# Mutating a minibinder against a UmuC domain-containing protein

The target is a UmuC domain-containing protein from Gammaproteobacteria.

Target sequence: MNAFFCSIEQMDHPEWQGKPVGVTNGATGTCIITCSYEARAWGVCTGMRVNRAREICPGFTQIASRPERYAEVSANIMDALLAITPDLEVFSVDEAFLARIIHKKGRTSFNQLI

Starting binder sequence: LEYYFRLIDRAERIVDSVEEISESVLDRVENIMDEFVNEAIREGRPEFFIYGMAVPFLIDIMKERGRYSKKKLKKAINMAKNAVKRAQ

In silico complex, binder last:
């Protein structure tokens, strides 16, 4: 999963824009689900423990995941696509699918680091 | 909001200037809508992000399938335009 969750968090919370952040499963999670491109520049990656990320990335901030919000944004994007091309209706939208599509499109103009 | 409308207008003009959509037209429109999406993120505009993203997603789908539709591309751009209009 690319930086989709972090993009949503940065969009919703200006204080995170341009910062090295990582989303974890709840506020007590210790494993990074995904991280911003700012954090990736320091070597932070999916699966890394938060403590390790803090050691290698100055100012790294843990953000509790908001799966309902991510699903809402995903569903709204898919609803827009379905309205345009109904033959997409059998295509289930999930986090992995959106991450693959966003990775292809998540170049410089979509994500601050690319 | 005028910046978003300028981007939309540019995308619409490119699409309206051709009878058939080519990959180069798709690339030009995608670049414009990437600017739209990036600004939506910077300004914290979720609705603009959602409808702006639909355009690059549609373009990726069309490229993957090898079938280009001017009608669908115009509809996607218009949905992003309408999101900007609702914020006026």
């Amino acid at each position: 999963m690319n930086a989709f969750f972090c993009s949503i968090e940065q969009m919703d919370h200006p204080e995170w824009q341009g910062k090295p952040v990582g989303v974890t499963n709840g506020a007590t999670g210790t494993c990074i689900i995904t991280c911003s491109y700012e954090a990736r520049a320091w070597g932070v990656c999916t699966g890394m423990r938060v403590n390790r990320a803090r050691e290698i990335c100055p100012g790294f901030t843990q953000i509790a995941s908001r799966p309902e919000r991510y699903a809402e944004v995903s569903a709204n994007i898919m609803d827009a696509l379905l309205a345009i091309t109904p033959d997409l209706e059998v295509f289930s939208v999930d986090e992995a699918f959106l991450a693959r599509i966003i990775h292809k499109k998540g170049r410089t103009s979509f994500n601050q680091l690319i | 909001l005028e910046y978003y409308f300028r981007l939309i207008d540019r995308a619409e003009r490119i699409v309206d200037s051709v009878e058939e959509i080519s990959e180069s037209v798709l690339d030009r429109v995608e670049n414009i809508m990437d600017e739209f999406v990036n600004e939506a993120i910077r300004e914290g505009r979720p609705e603009f992000f959602i409808y702006g993203m639909a355009v690059p997603f549609l373009i990726d789908i069309m490229k993957e399938r090898g079938r280009y539709s001017k009608k669908k591309l115009k509809k996607a751009i218009n949905m992003a335009k309408n999101a900007v209009k609702r914020a006026q």

All structures and binding effects described here are computed predictions, not measurements.

## Design 1

Is binding to the target diminished when the starting binder carries Ala54 to Met?

Prediction: Yes, greatly diminished, so the starting design remains the running best. Ala54, on binder helix 3, just grazes target Ala80 and Leu81. The variant cannot be placed reliably on the target, perhaps because a long methionine has too little room there.

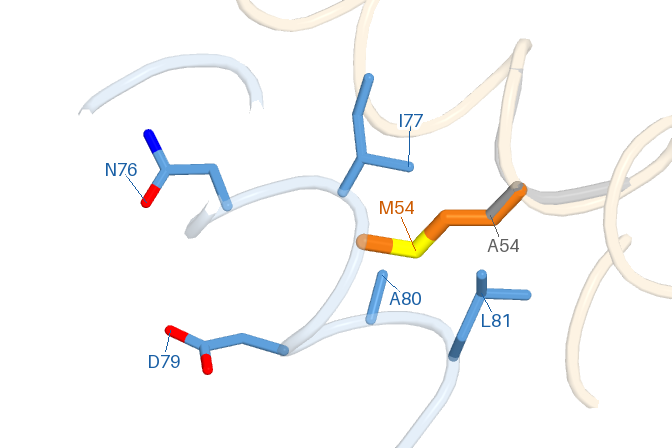
Ala54 (gray) to Met (orange), overlaid on the earlier pose, with target Ile77, Ala80 and Leu81 in blue. The close-ups each come from a single predicted structure, whose polar contacts are dashed; the discussion ignores those that don't recur across predictions.

## Design 2

In which direction do Phe49 to Leu, Glu64 to Pro and Arg67 to Lys together shift affinity?

Prediction: Downward; affinity likely drops, and none is kept. Binder Phe49 rests against target Phe4, Met11 and Val73, while the other two residues make only marginal contact. The variant's binding mode is uncertain. Leucine may underfill the hydrophobic patch, and proline may distort helix 3, but the effects cannot be separated.

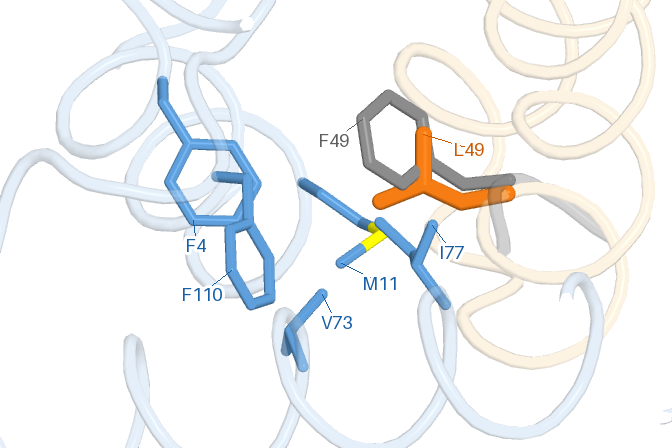
Phe49 to Leu, with target Phe4, Met11 and Val73.

## Design 3

Relative to the running best, is the variant with Ile59 to Glu, Arg65 to Asn and Ala76 to Met a tighter or a looser binder?

Prediction: Much looser, and it is discarded. Binder Arg65 forms a salt bridge with target Asp87, binder Ala76 lies against target Ile84, and binder Ile59 has no lasting contact. No dependable complex emerges; losing the charge pair or crowding Ile84 could be responsible.

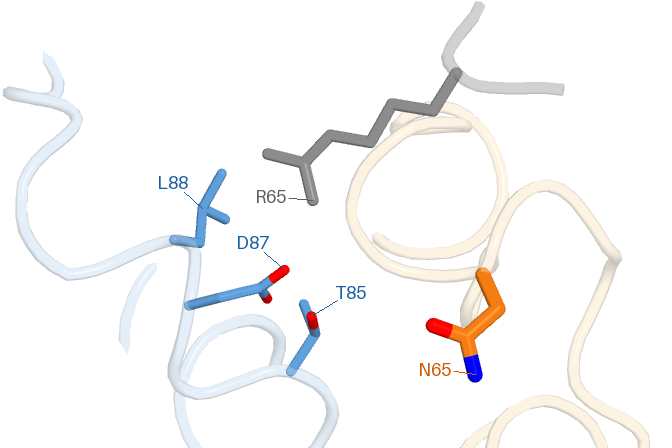
Arg65 to Asn, overlaid on the earlier pose, with target Thr85, Asp87 and Leu88.

## Design 4

Is binding diminished in the Pro46 to Val variant?

Prediction: No; it is greatly enhanced, and this becomes the running best. Pro46, early in binder helix 3, only brushes target Met11, Asp12 and Arg69, whereas valine packs against Met11. Its branched, nonpolar side chain probably extends the hydrophobic cluster that binder Phe49 already forms with that methionine.

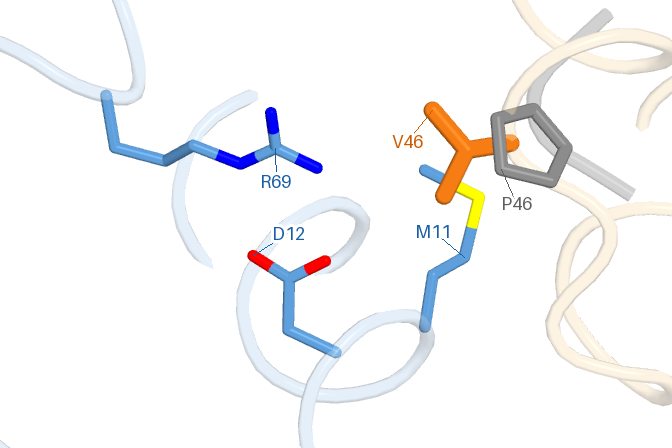
Pro46 to Val, with target Met11, Asp12 and Arg69.

## Design 5

Which way does affinity move with the binder mutations Phe57 to Leu and Ile77 to Leu?

Prediction: Upward; affinity likely rises, and both are carried forward. Leu57 keeps the phenylalanine's contacts with target Leu81, Leu98 and Ile101 but gives up target Ile77 and Ile102. Binder position 77 has no regular partner before or after. These contacts do not explain the gain.

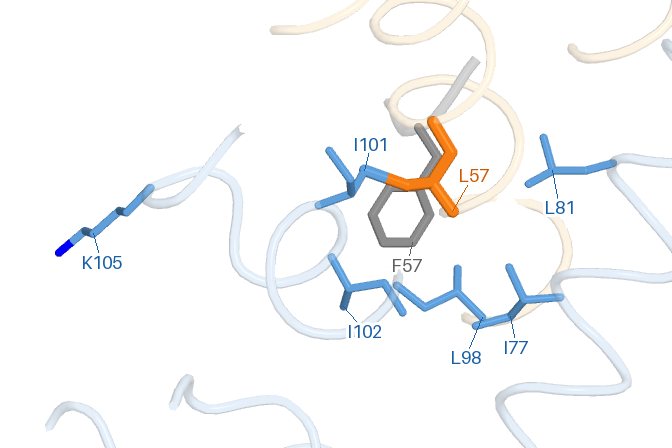
Phe57 to Leu, with target Ile77, Leu81, Leu98, Ile101 and Ile102.

## Design 6

Is the Glu64 to Gln variant a tighter or a looser binder than the running best?

Prediction: Neither; affinity is about the same, and Glu64 stays. Neither side chain holds a persistent contact with the target, which may be why removing the charge matters little. A new salt bridge between binder Asp60 and target Arg100 brings no evident benefit.

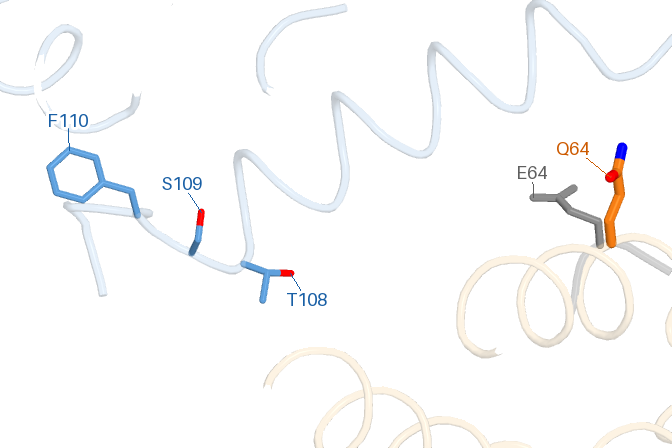
Glu64 to Gln, with target Thr108, Ser109 and Phe110.

## Design 7

Is binding diminished in the variant combining Pro56 to Gly, Leu57 to Glu and Lys72 to Asp?

Prediction: No; it is enhanced, and all three enter the running best. Gly56 makes a backbone hydrogen bond to target Arg107, where proline had no stable contact. Glu57 trades packing against target Leu81, Leu98 and Ile101 for salt bridges with target Arg100 and Lys104. Asp72 still touches target Ile84 but loses the lysine's links to target Thr85 and Asp87.

The binder also shifts, bringing its Asn38 onto target Phe110 and moving its Leu58 from target Ile84 to Leu81. Pairing an acid with basic target residues and removing a mid-helix proline may both help, though no single mutation can be credited.

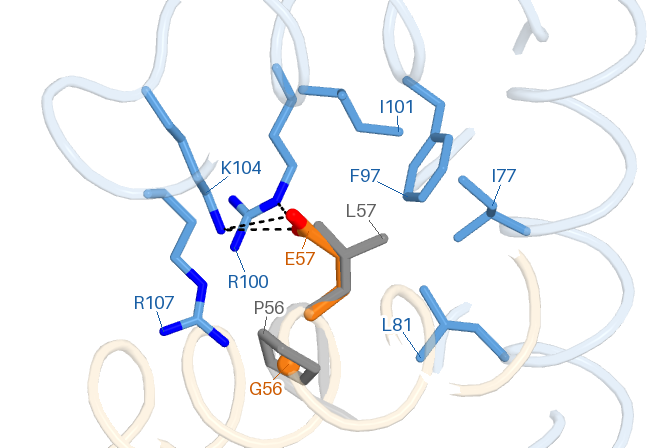
Leu57 to Glu and Pro56 to Gly, with target Arg100, Lys104 and Arg107.

## Design 8

In which direction do Asn38 to Tyr and Ala40 to Trp shift affinity?

Prediction: Downward; affinity likely drops sharply, and neither is kept. On binder helix 2, Asn38 lies against target Phe110 and hydrogen-bonds to its backbone, while Ala40 skims target Met11. The variant finds no convincing placement, suggesting that one or both aromatic rings are too bulky.

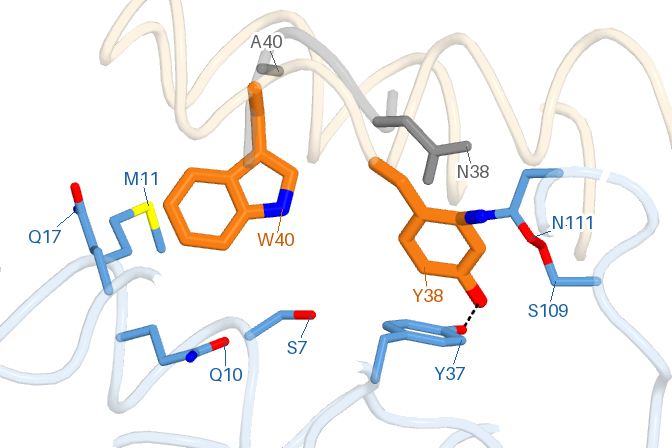
Asn38 to Tyr and Ala40 to Trp, with target Ser7, Met11, Gln17 and Ser109.

## Design 9

Do Glu30 to Gln, Glu57 to His and Met79 to Ser make a tighter or a looser binder than the running best?

Prediction: Looser, so the running best stands. The pose shifts, and binder positions 30 and 57 lose their salt bridges, the first with target Arg107 and the second with Arg100 and Lys104. Ser79 scarcely reaches target Ile84, whereas methionine covered both it and Ala80. Lost charge pairing and reduced hydrophobic burial may each contribute.

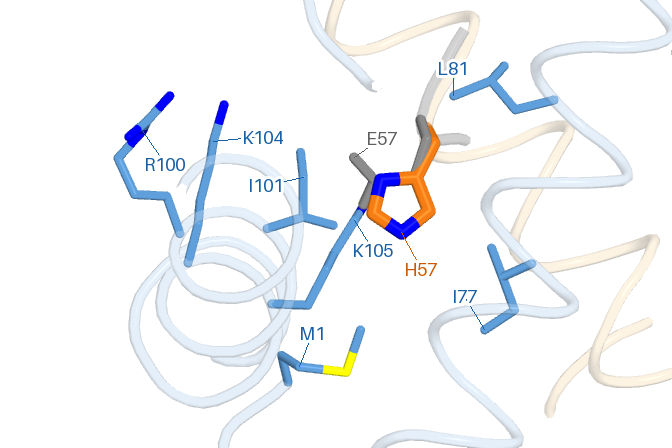
Glu57 to His, with target Ile77, Leu81, Arg100, Ile101 and Lys104.

## Design 10

Is binding diminished in the Ala54 to Gly variant?

Prediction: No, it is essentially unchanged, and Ala54 stays. Both residues touch target Ile77 and Leu81 only lightly. Together with the methionine result, this suggests that the position mainly needs to be small. Binder Asn38 loses its hold on target Phe110 and meets Gln112 instead, so that hold appears replaceable.

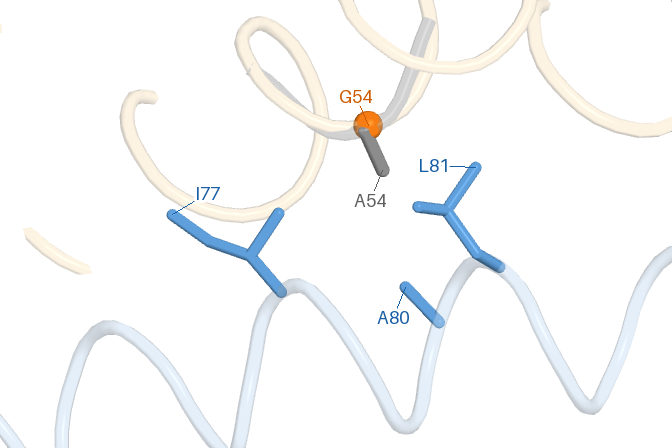
Ala54 to Gly, with target Ile77, Ala80 and Leu81.

## Design 11

Which way does Phe49 to Arg shift affinity?

Prediction: Downward; affinity likely falls steeply, and Phe49 is retained. Its ring sits against target Phe4, Met11 and Val73, and with arginine the complex cannot be modelled with confidence. This lone mutation shows that the position matters, probably because a nonpolar patch cannot compensate for burying a charge.

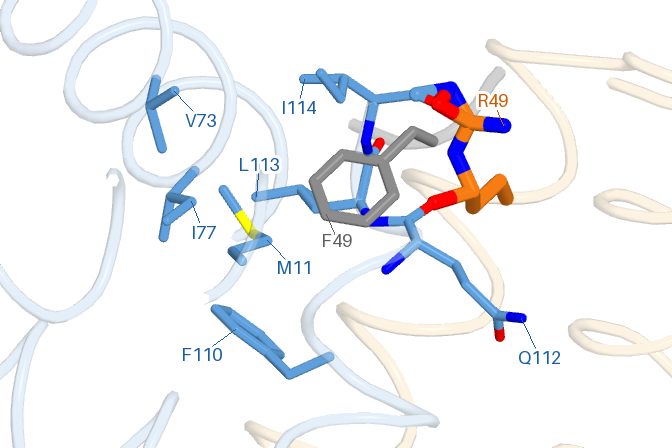
Phe49 to Arg, with target Met11, Val73, Ile77 and Phe110.

## Design 12

Relative to the running best, is the variant with Val37 to Ile and Phe49 to Ile tighter or looser?

Prediction: Much looser, and it is set aside. Binder Val37 normally meets target Phe110, and Phe49 fills the patch around target Met11; the variant has no reliable pose. Both replacements are hydrophobic, so shape probably matters too. Isoleucine may be a poor substitute for a flat ring, or too large at position 37.

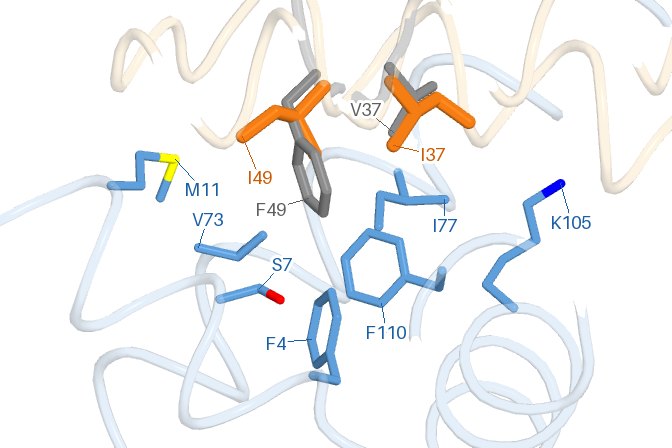
Phe49 to Ile and Val37 to Ile, with target Phe4, Met11, Val73 and Phe110.

## Design 13

Is binding diminished by Arg42 to His, Arg45 to Leu and Glu57 to Asp together?

Prediction: Yes, diminished, and none is kept. Binder positions 42 and 45 remain peripheral. The shorter Asp57 touches target Leu81 and pairs with target Lys105 and Arg107 instead of Arg100 and Lys104, while binder Asp60 loses its bridge to Lys104. Reach may therefore matter as well as charge, although the two arginine mutations cloud the comparison.

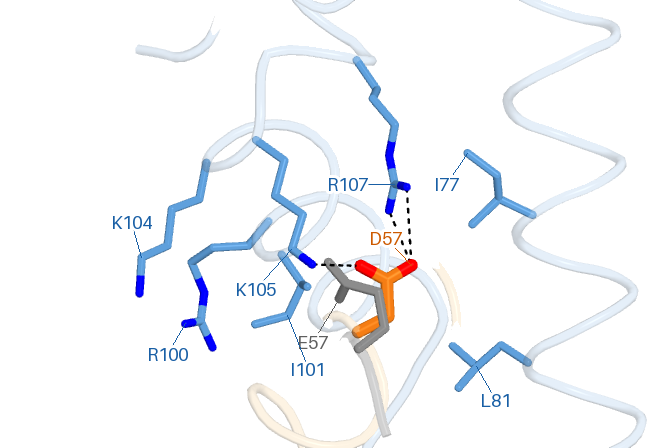
Glu57 to Asp, with target Leu81, Arg100, Lys104, Lys105 and Arg107.

## Design 14

In which direction do Tyr3 to Glu, Gly56 to Leu and Glu57 to Leu move affinity?

Prediction: Downward; affinity likely drops, leaving the running best in place. Binder position 3 has no consistent contact either way. Leu56 lacks the backbone hydrogen bond to target Arg107, and Leu57 swaps its salt bridges for packing against target Leu81 and Ile101. That packing seemingly does not repay the lost polar interactions.

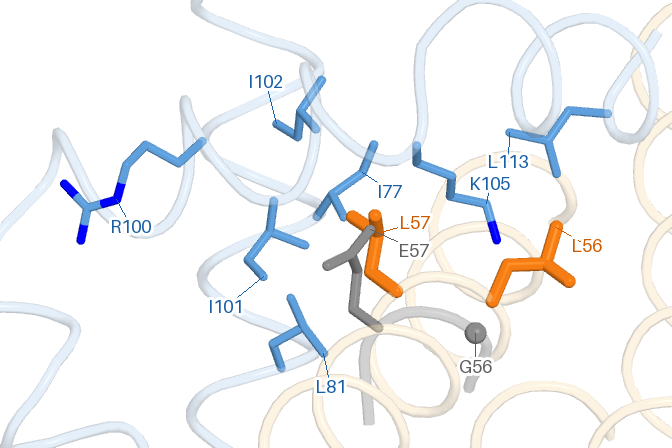
Glu57 to Leu and Gly56 to Leu, with target Leu81, Arg100, Ile101 and Lys105.

## Design 15

Does combining Glu30 to Arg, Ala40 to Leu and Leu58 to Phe give a tighter or a looser binder?

Prediction: Much looser, so all three are dropped. The pose shifts, and Arg30 loses the glutamate's salt bridge to target Arg107, which it might repel. Leu40 makes only glancing contact. Phe58 reaches target Ile84 and Thr85 in addition to Leu81, a reminder that broader contact at one position need not mean a better design.

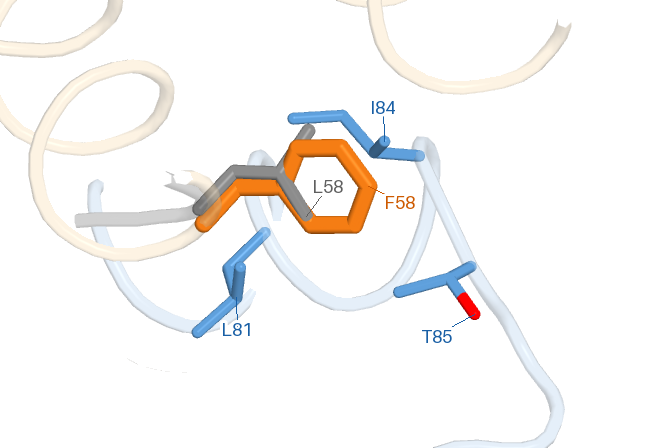
Leu58 to Phe, with target Leu81, Ile84 and Thr85.

## Design 16

Is binding diminished in the variant with Glu30 to Lys and Glu57 to Phe?

Prediction: Yes, diminished, and both glutamates stay. Lys30 no longer engages target Arg107, and Phe57 settles against target Ile77, Leu81 and Ile101 in place of the bridges to Arg100 and Lys104. Again, the likely cost is weaker charge pairing with this basic stretch of the target.

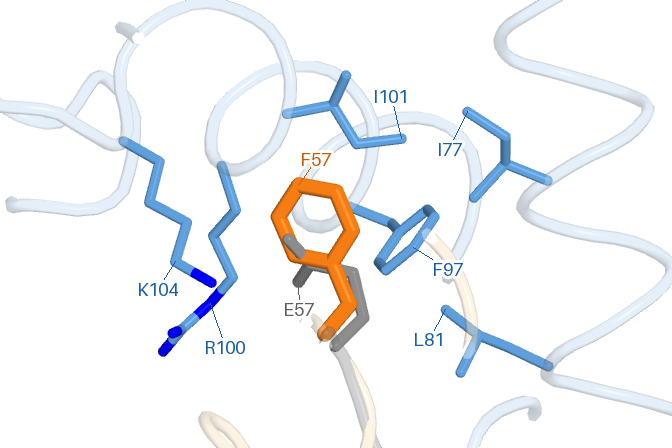
Glu57 to Phe, with target Ile77, Leu81, Arg100, Ile101 and Lys104.

## Design 17

Which way do Gly56 to Tyr and Ala76 to Trp shift affinity?

Prediction: Downward; affinity likely drops by a wide margin, and neither is adopted. Binder Gly56 hydrogen-bonds to target Arg107, and binder Ala76 nestles against target Ile84. The variant's placement is unresolved, but a large ring at either close approach could push the surfaces apart.

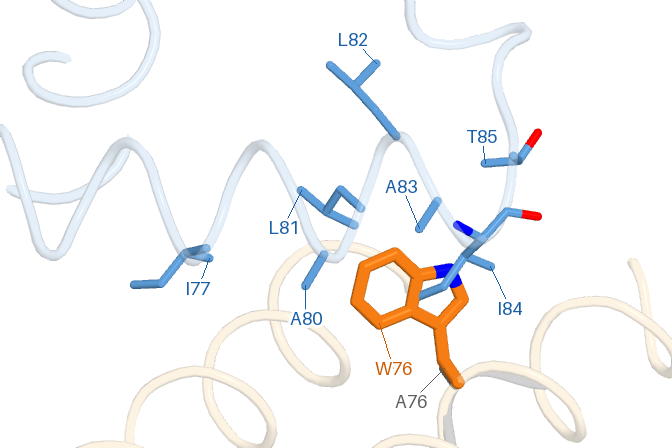
Ala76 to Trp, overlaid on the earlier pose, with target Ala80, Leu81 and Ile84.

## Design 18

Relative to the running best, is the Glu64 to Asp variant a tighter or a looser binder?

Prediction: Neither; affinity roughly matches, and Glu64 is retained. In the running best, binder Glu64 now forms a salt bridge with target Arg100. Aspartate preserves it, so the shorter acid appears sufficient here.

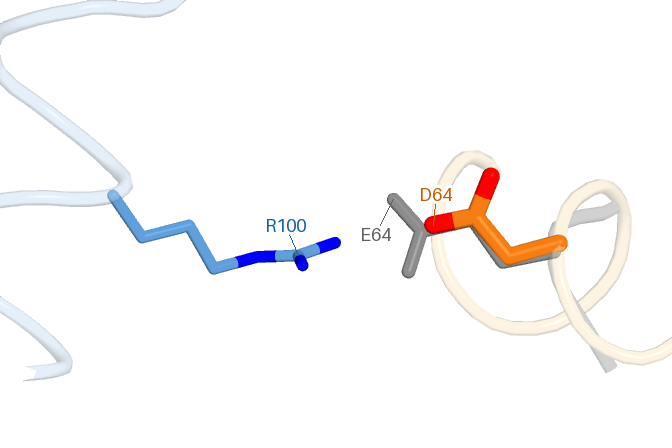
Glu64 to Asp, with target Arg100.

## The overall best design

Design 7 is the overall best, with a confidently modelled interface and far stronger predicted binding than the start. Its net mutations are Pro46 to Val, Pro56 to Gly, Phe57 to Glu, Lys72 to Asp and Ile77 to Leu.

Final binder sequence: LEYYFRLIDRAERIVDSVEEISESVLDRVENIMDEFVNEAIREGRVEFFIYGMAVGELIDIMKERGRYSKKDLKKALNMAKNAVKRAQ

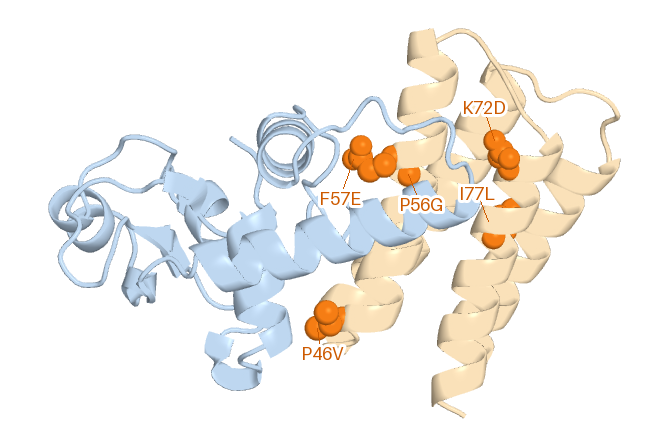
The final complex, with the target pale blue, the binder pale orange and side chains that differ from the start as orange spheres.

## What this target wants from a binder

The predictions most clearly favor nonpolar side chains around target Met11: valine at binder position 46 and phenylalanine at 49, each supported by a single mutation. Binder Val37, Ile41 and Met53 extend the modelled hydrophobic surface to target Phe110, while binder Ile50, Leu58, Ala76 and Met79 cover the target helix from Asn76 to Ile84.

They also favor acids facing target Arg100, Lys104 and Arg107: binder Glu30, Glu57 and Asp60, with either acid at 64. Evidence for positions 30 and 57 comes only from combined mutations, and that for Asp60 from contacts alone.

Small residues are favored at close approaches: alanine or glycine at binder position 54 and, less certainly, glycine at 56 and alanine at 40 and 76. The predictions argue against adding bulk at these sites, replacing the Phe49 ring, or putting a positive charge at binder position 30.